The target was a bacterial four-helix bundle protein. The site was a mostly helical surface with nonpolar side chains, several glutamates and a short adjoining loop, and it faced the second and third helices of a 70-residue minibinder.

Target sequence: MESKKYRHPQIFADVLVLYKQYFQAHSNLPKLFRVTIGSEILSELSSLMRLITLANFKKENSEDWKEAISCLKDIRSRVELLKSYFFVAWEMKLISHGFYADVSNRIESISKQAARWEAWIRKQLTNNKHRS

Starting binder sequence: NVKEEVLKEILEILERVKEEHPNDPTKAFIEIVKELFDLLVSYHRESENPDDLEEVIQVVAKVLRYIKKQ

In silico complex, binder last:
């Protein structure tokens, strides 16, 4: 039985691992690519961590749940964009095939977690229709 | 056809940026990359068809790879 004490959501941990993994590769990019595609990747990863944190604190009422759904839609959109950024980096030969495979697998896990989280919140709203 | 549409938009970007920076190929390259990513973001926001979006991603990636080799 899992403890109810505060924990970082698993999705946050996975984004943080992805951030750390990418940050090491980022330092090896040629300068012109660090200031373009590299900057975009870091910006999206930072946005994901911020949005996940915001969504995690929106649990008090149906307005909070609606805000969390909005955050999760943004998270899922940015995850799809991030997939495209890593695909472009791989196509441009800026990251290895092995690195691309690793990050793609982690991004897919993040995508599925975000979808499950949104679905769970939507179920909570449906179950509380009479009260809200 | 989405491929033709995105290629036209890419050609417009390439032509415009080259005219804006005719003697600074490094700055032109940076601006082209930035504008191509902005284009990719716009298709991510506006596309309702995953197959069309995948075509756009492929085209943008190949253009960037070609430009990088130049």
């Amino acid at each position: 039985m899992e403890s109810k004490k505060y924990r970082h959501p698993q999705i946050f941990a996975d984004v943080l691992v992805l951030y750390k993994q990418y940050f090491q590769a980022h330092s090896n990019l040629p300068k012109l690519f660090r200031v373009t595609i590299g900057s975009e990747i870091l910006s999206e990863l930072s946005s994901l961590m911020r949005l996940i944190t915001l969504a995690n604190f929106k649990k008090e009422n149906s307005e909070d749940w609606k805000e969390a759904i909005s955050c999760l839609k943004d998270i899922r959109s940015r995850v799809e964009l991030l997939k495209s950024y890593f695909f472009v980096a791989w196509e441009m030969k800026l990251i290895s095939h092995g690195f691309y495979a690793d990050v793609s697998n982690r991004i897919e896990s993040i995508s599925k977690q975000a979808a499950r989280w949104e679905a769970w919140i939507r179920k909570q709203l449906t179950n509380n229709k009479h009260r809200s | 056809n989405v491929k033709e549409e995105v290629l036209k938009e890419i050609l417009e970007i390439l032509e415009r940026v080259k005219e804006e920076h005719p003697n600074d190929p490094t700055k032109a390259f940076i601006e082209i990359v930035k504008e191509l990513f902005d284009l990719l973001v716009s298709y991510h926001r506006e596309s309702e068809n995953p197959d069309d979006l995948e075509e756009v991603i492929q085209v943008v990636a190949k253009v960037l790879r070609y430009i990088k080799k130049q």

All structures and binding effects described here were computed with a predictive model, and none was measured. Each mutant was built from, and compared with, the best design up to that point, called the parent sequence. Edits always refer to binder residues.

The first mutant combined V33H and L64E and was predicted to weaken binding greatly. In the parent sequence, binder V33 rested against target T36, and binder L64 against target M92. The mutant could not be placed reliably on the target. Burying polar or charged groups at these nonpolar contacts was probably costly, though the effects of the two edits could not be separated.

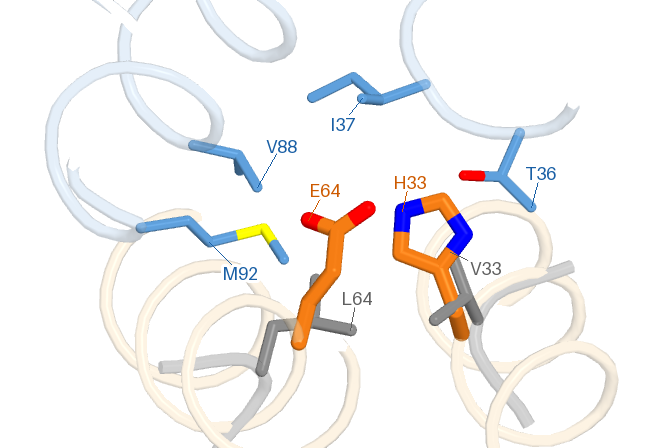
V33H and L64E overlaid on the parent pose near target T36, I37, V88 and M92, with old side chains gray, new ones orange and target residues blue. Each close-up shows one of several predicted models, with close polar atoms joined by dashes; the text counts only contacts that most of the models share.

With I30T and F37L, predicted binding was greatly improved. Binder I30 had leaned on target L32 and T36, which the threonine only grazed. The leucine at binder position 37 kept the phenylalanine's contacts with target I37 and Y85 but no longer reached V88. Binder K34 gained contact with target T36, while binder L40 lost target Y85. Smaller side chains may have let the helices settle together more comfortably, but the contacts did not clearly explain the gain or assign it to either edit. This mutant became the parent sequence.

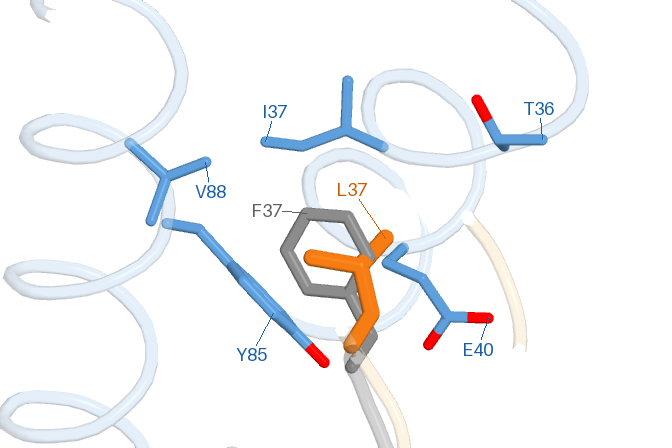
F37L with target T36, I37, E40, Y85 and V88.

A61V was computed to be highly unfavorable. Binder A61 in the third helix sat against target F87, V88 and E91, and valine kept V88 and E91 but lost F87. Binder R65 also moved away from the like-charged target K93, with no net benefit. The alanine probably occupied a space too tight for a branched side chain.

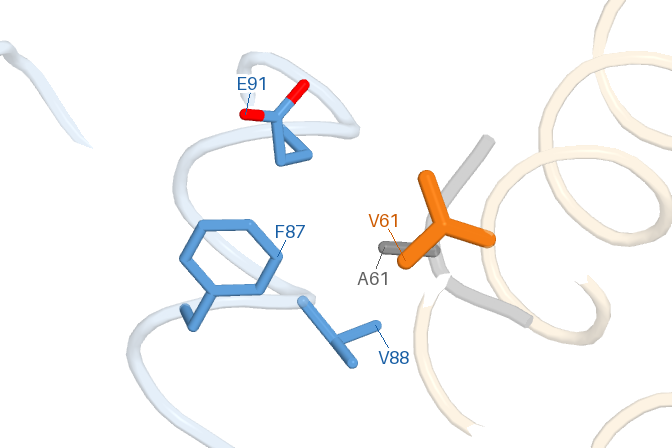
A61V with target F87, V88 and E91.

Pairing V41T with A61V was also expected to reduce affinity sharply. The threonine kept binder V41's contact with target L81 and added a hydrogen bond to target Y85, while binder V61 again missed target F87. Binder V33 and L37 picked up target L32 and T36, respectively, but binder F29 lost target L32 and F33, and binder I57 lost target S84. Since A61V was damaging alone, this said little about threonine itself.

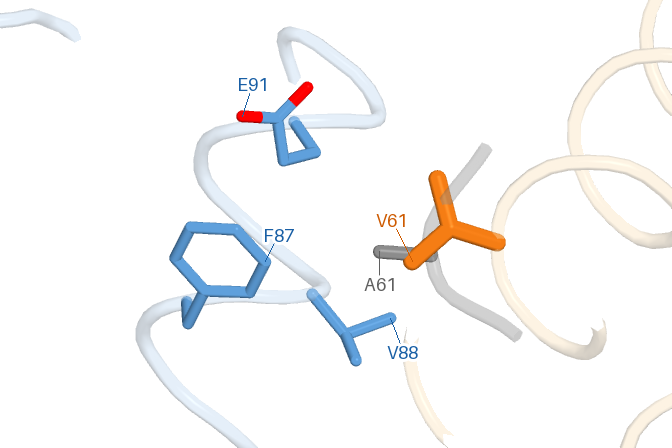
A61V, from the mutant also carrying V41T, with target F87, V88 and E91.

V33E with A61Y was predicted to weaken binding severely. No dependable bound arrangement emerged. A charge replaced the valine beside target T36, and a large ring replaced the alanine beside target F87, V88 and E91. Either could have disrupted the fit.

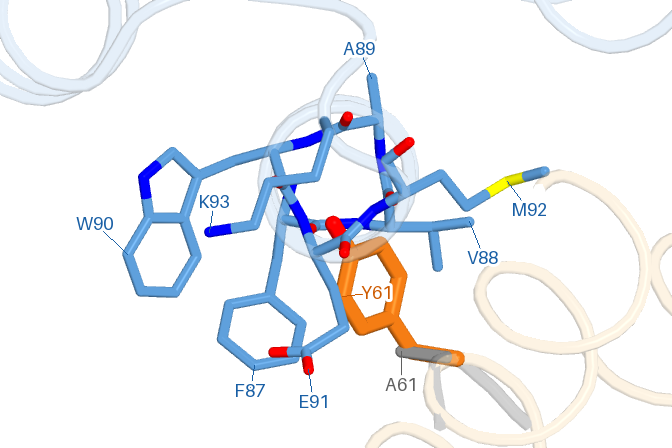
A61Y overlaid on the parent pose, with target residues including F87, V88 and E91.

For H44R with A61W, predicted binding was greatly reduced. Binder H44 had nestled against target E80, L81 and S84 and formed a hydrogen bond to S84. The mutant's position on the target was uncertain. Arginine might in principle have paired with target E80, but any such benefit could have been masked by crowding from tryptophan at binder position 61.

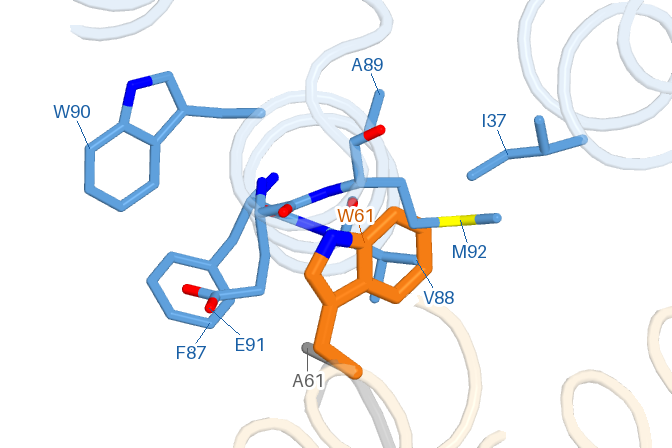
A61W overlaid on the parent pose, with target residues including F87, V88 and E91.

L37G and A61L together were computed to be very unfavorable, and the model found no convincing complex. Glycine removed the side chain that met target I37 and Y85, and it also tends to destabilize helices. Leucine added bulk beside target F87 and V88. The pair plausibly left a hole in one place and a clash in another.

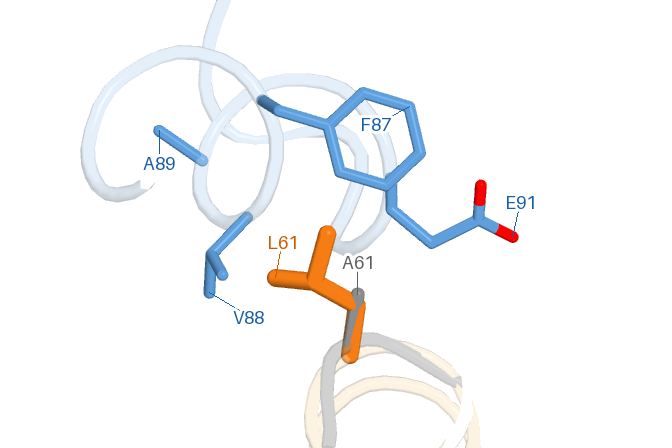
A61L overlaid on the parent pose, with target F87, V88, A89 and E91.

The mutant carrying L64Y and R65K was expected to reduce affinity substantially. In the parent sequence, binder L64 touched target M92, and binder R65 made a salt bridge with target E91. The mutant did not dock reliably. Lysine preserved the charge, but its different reach, or the bulk of tyrosine, may have spoiled the fit at the end of the target helix.

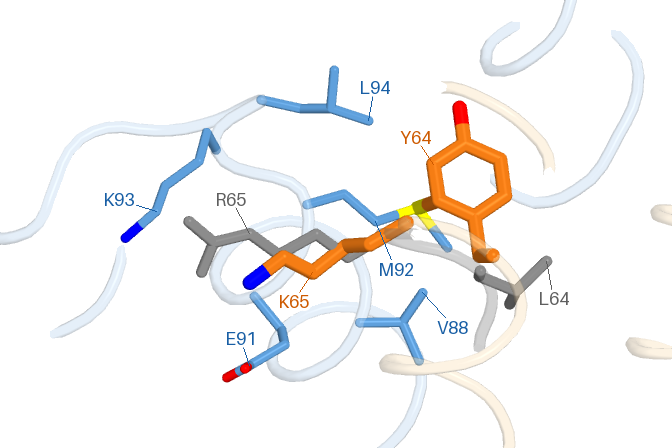
L64Y and R65K with target V88, E91, M92, K93 and L94.

L64I alone was predicted to weaken binding greatly. Binder L64 had lain against target M92, and with isoleucine the binding mode became uncertain. The two side chains are equal in size and similarly nonpolar, but isoleucine branches closer to the backbone. Shape therefore seemed to matter at this position.

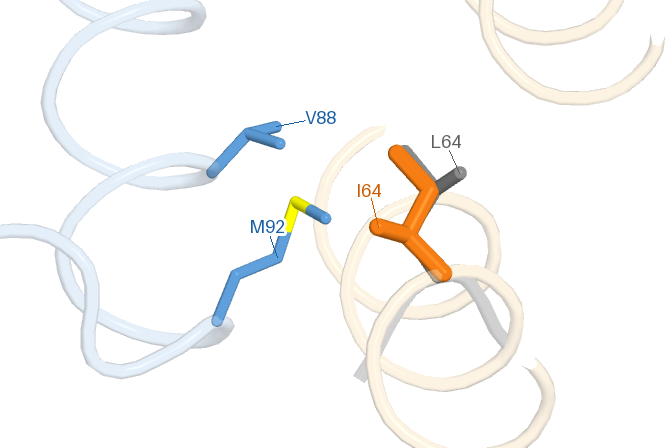
L64I overlaid on the parent pose, with target V88 and M92.

With F29H and S47T, predicted binding was much reduced. Binder F29 had covered target L32 and F33, whereas histidine made no lasting contact. Binder position 47, in a loop, had no stable contact as either serine or threonine. Putting a polar ring at a hydrophobic patch was the likelier cause, although it was not tested alone.

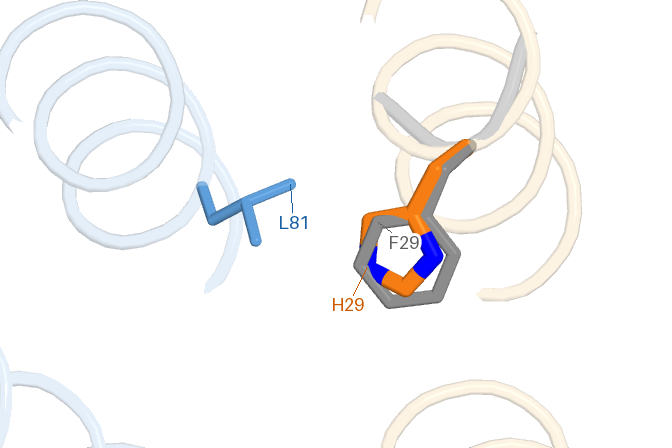
F29H, with the parent binder overlaid on the mutant's pose and target L81 drawn.

F29I left predicted binding essentially unchanged. Isoleucine kept the contact with target L32 but lost F33, while binder L37 gained target T36 and binder L40 regained target Y85. These shifts may have offset one another, and an aromatic ring did not appear essential here. The parent sequence kept F29.

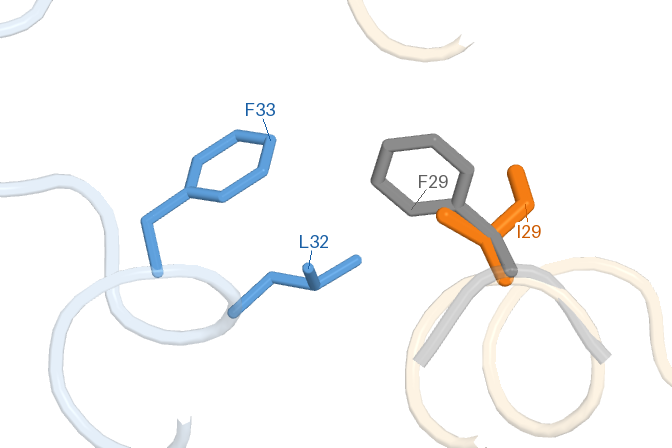
F29I with target L32 and F33.

R65F was computed to be strongly unfavorable. Binder R65 had lain along target E91 and formed a salt bridge with it, despite being near the positive target K93. Phenylalanine instead rested on target M92 and K93. The new packing apparently could not replace the ion pair.

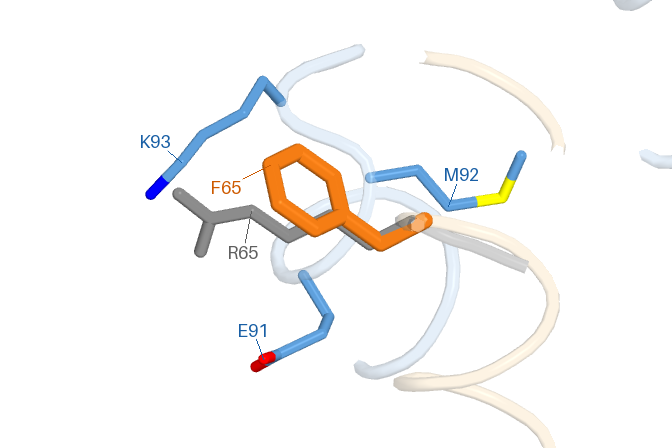
R65F with target E91, M92 and K93.

V41M with K62M was predicted to weaken binding markedly. Binder V41 had contacted target L81, while binder K62 only brushed target E91. The mutant had no well-defined placement, so its contacts offered no explanation. Losing a positive charge near a glutamate may have contributed, as may a poor fit of methionine beside target L81.

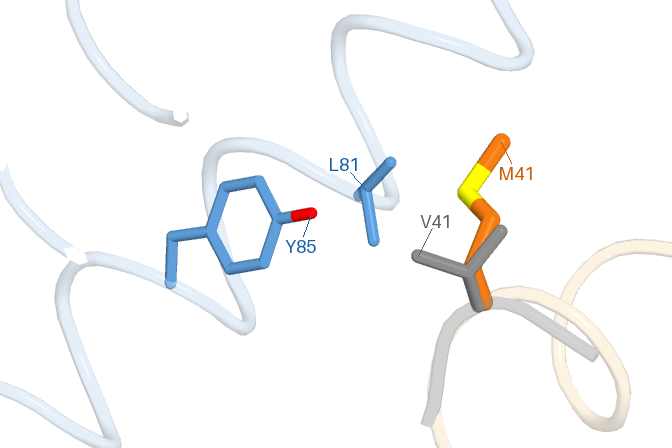
V41M overlaid on the parent pose, with target L81 and Y85.

H44S was expected to reduce affinity greatly, and the complex could no longer be modelled with confidence. Serine can form hydrogen bonds, but it was probably too short to reproduce the histidine's bond to target S84 or fill the space beside target E80 and L81.

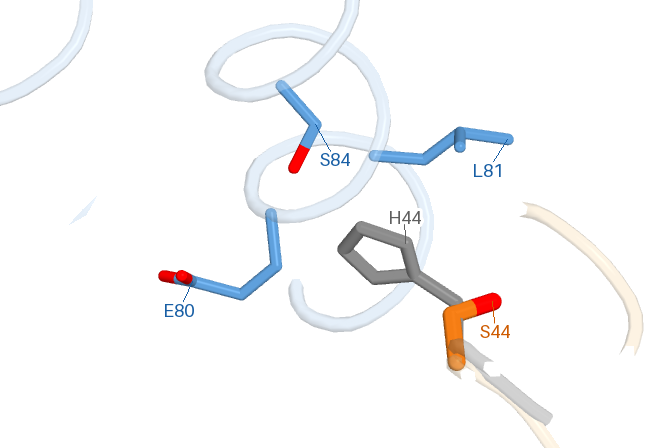
H44S overlaid on the parent pose, with target E80, L81 and S84.

For R65Q, predicted binding was sharply reduced. Glutamine only skimmed target E91, M92 and K93, and the salt bridge to E91 was gone. Together with R65F, this suggested that the ion pair was worth more than relief from repulsion by target K93.

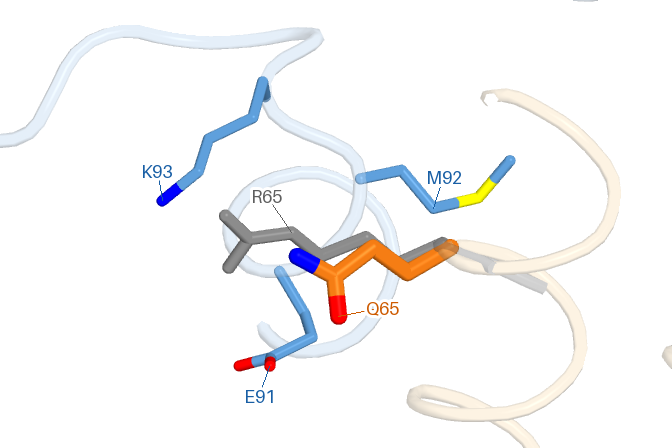
R65Q with target E91, M92 and K93.

V41K was predicted to strengthen binding. Lysine preserved the valine's contact with target L81 and added salt bridges to target E40 and E44, while binder L40 regained contact with target Y85. The side chain seemed to suit both parts of its surroundings, with its hydrocarbon stem against the leucine and its charged tip at the glutamates. This mutant became the parent sequence.

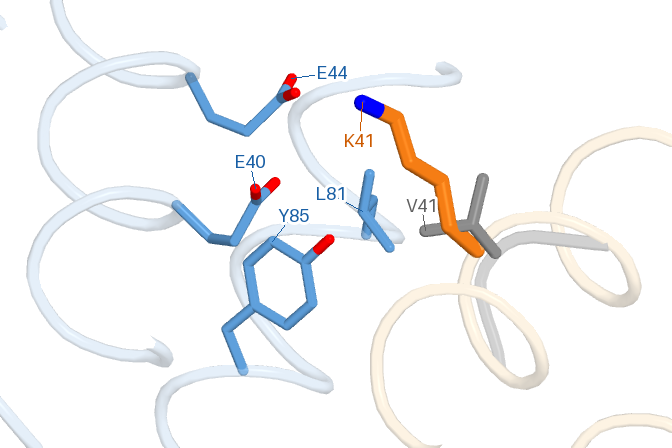
V41K with target E40, E44, L81 and Y85.

F29V with L37A was computed to be highly unfavorable, and no trustworthy pose was found. Both edits shortened nonpolar binder side chains, one facing target L32 and F33 and the other target I37 and Y85. Although isoleucine had been tolerated at position 29 and leucine at 37, this further trimming probably left too little to fill the interface.

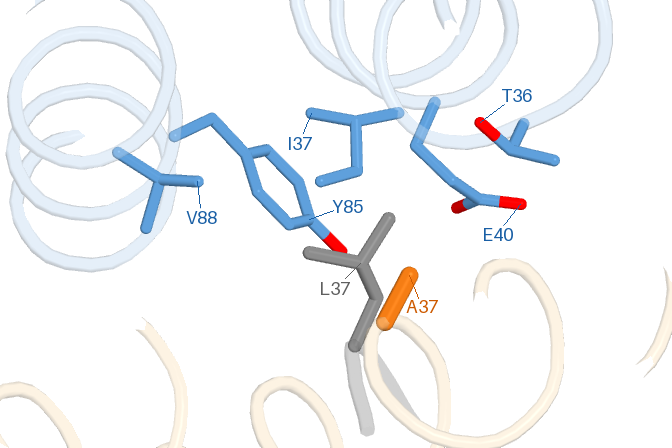
L37A with target T36, I37, E40, Y85 and V88.

L64I, now in the parent sequence containing K41, was again predicted to weaken binding greatly. This time a pose was obtained, in which isoleucine still touched target M92 but binder K68 lost its packing against that residue. The altered branching may have disturbed the neighboring contact, though this small change did not fully explain the size of the effect.

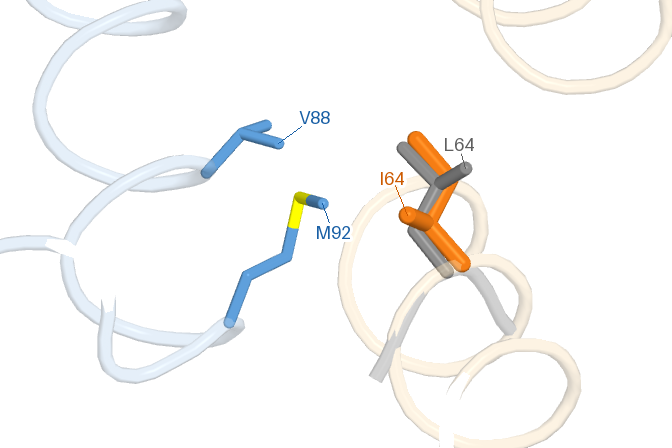
L64I with target V88 and M92.

The best design overall carried I30T, F37L and V41K. Its interface was modelled with confidence, and its predicted binding was greatly improved over the starting binder.

Final binder sequence: NVKEEVLKEILEILERVKEEHPNDPTKAFTEIVKELLDLLKSYHRESENPDDLEEVIQVVAKVLRYIKKQ

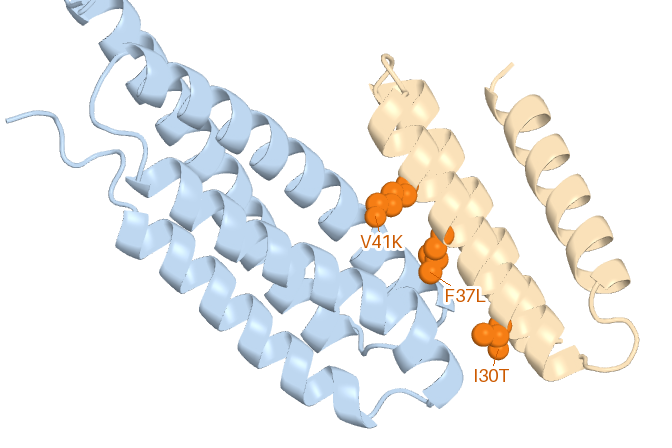
The final complex, with the target pale blue, the binder pale orange and the side chains that differ from the start as orange spheres.

For this target, the predictions favored a closely fitted nonpolar center with charged and polar partners around it. On the binder's second helix, that meant phenylalanine or isoleucine at 29 against target L32, valine at 33 against target T36, and leucine at 37 against target I37 and Y85, the last favored in combination with threonine at 30. Lysine at binder position 41 reached target E40 and E44, and histidine at 44 supplied both packing and a hydrogen bond to target S84.

On the third helix, the predictions favored a small alanine at 61 against target F87 and V88, leucine at 64 against target M92, and arginine at 65 for the salt bridge with target E91. Binder I57 and Q58 on target F87, and binder K68 on target F33 and M92, also belonged to the interface but were never varied.

The clearest changes to avoid, each computed to be unfavorable alone, were valine at binder position 61, isoleucine at 64, serine at 44 and the uncharged replacements at 65. Still larger residues at 61, polar residues at 29 or 33, and very small ones at 37 also fared poorly, but were tested only alongside other edits.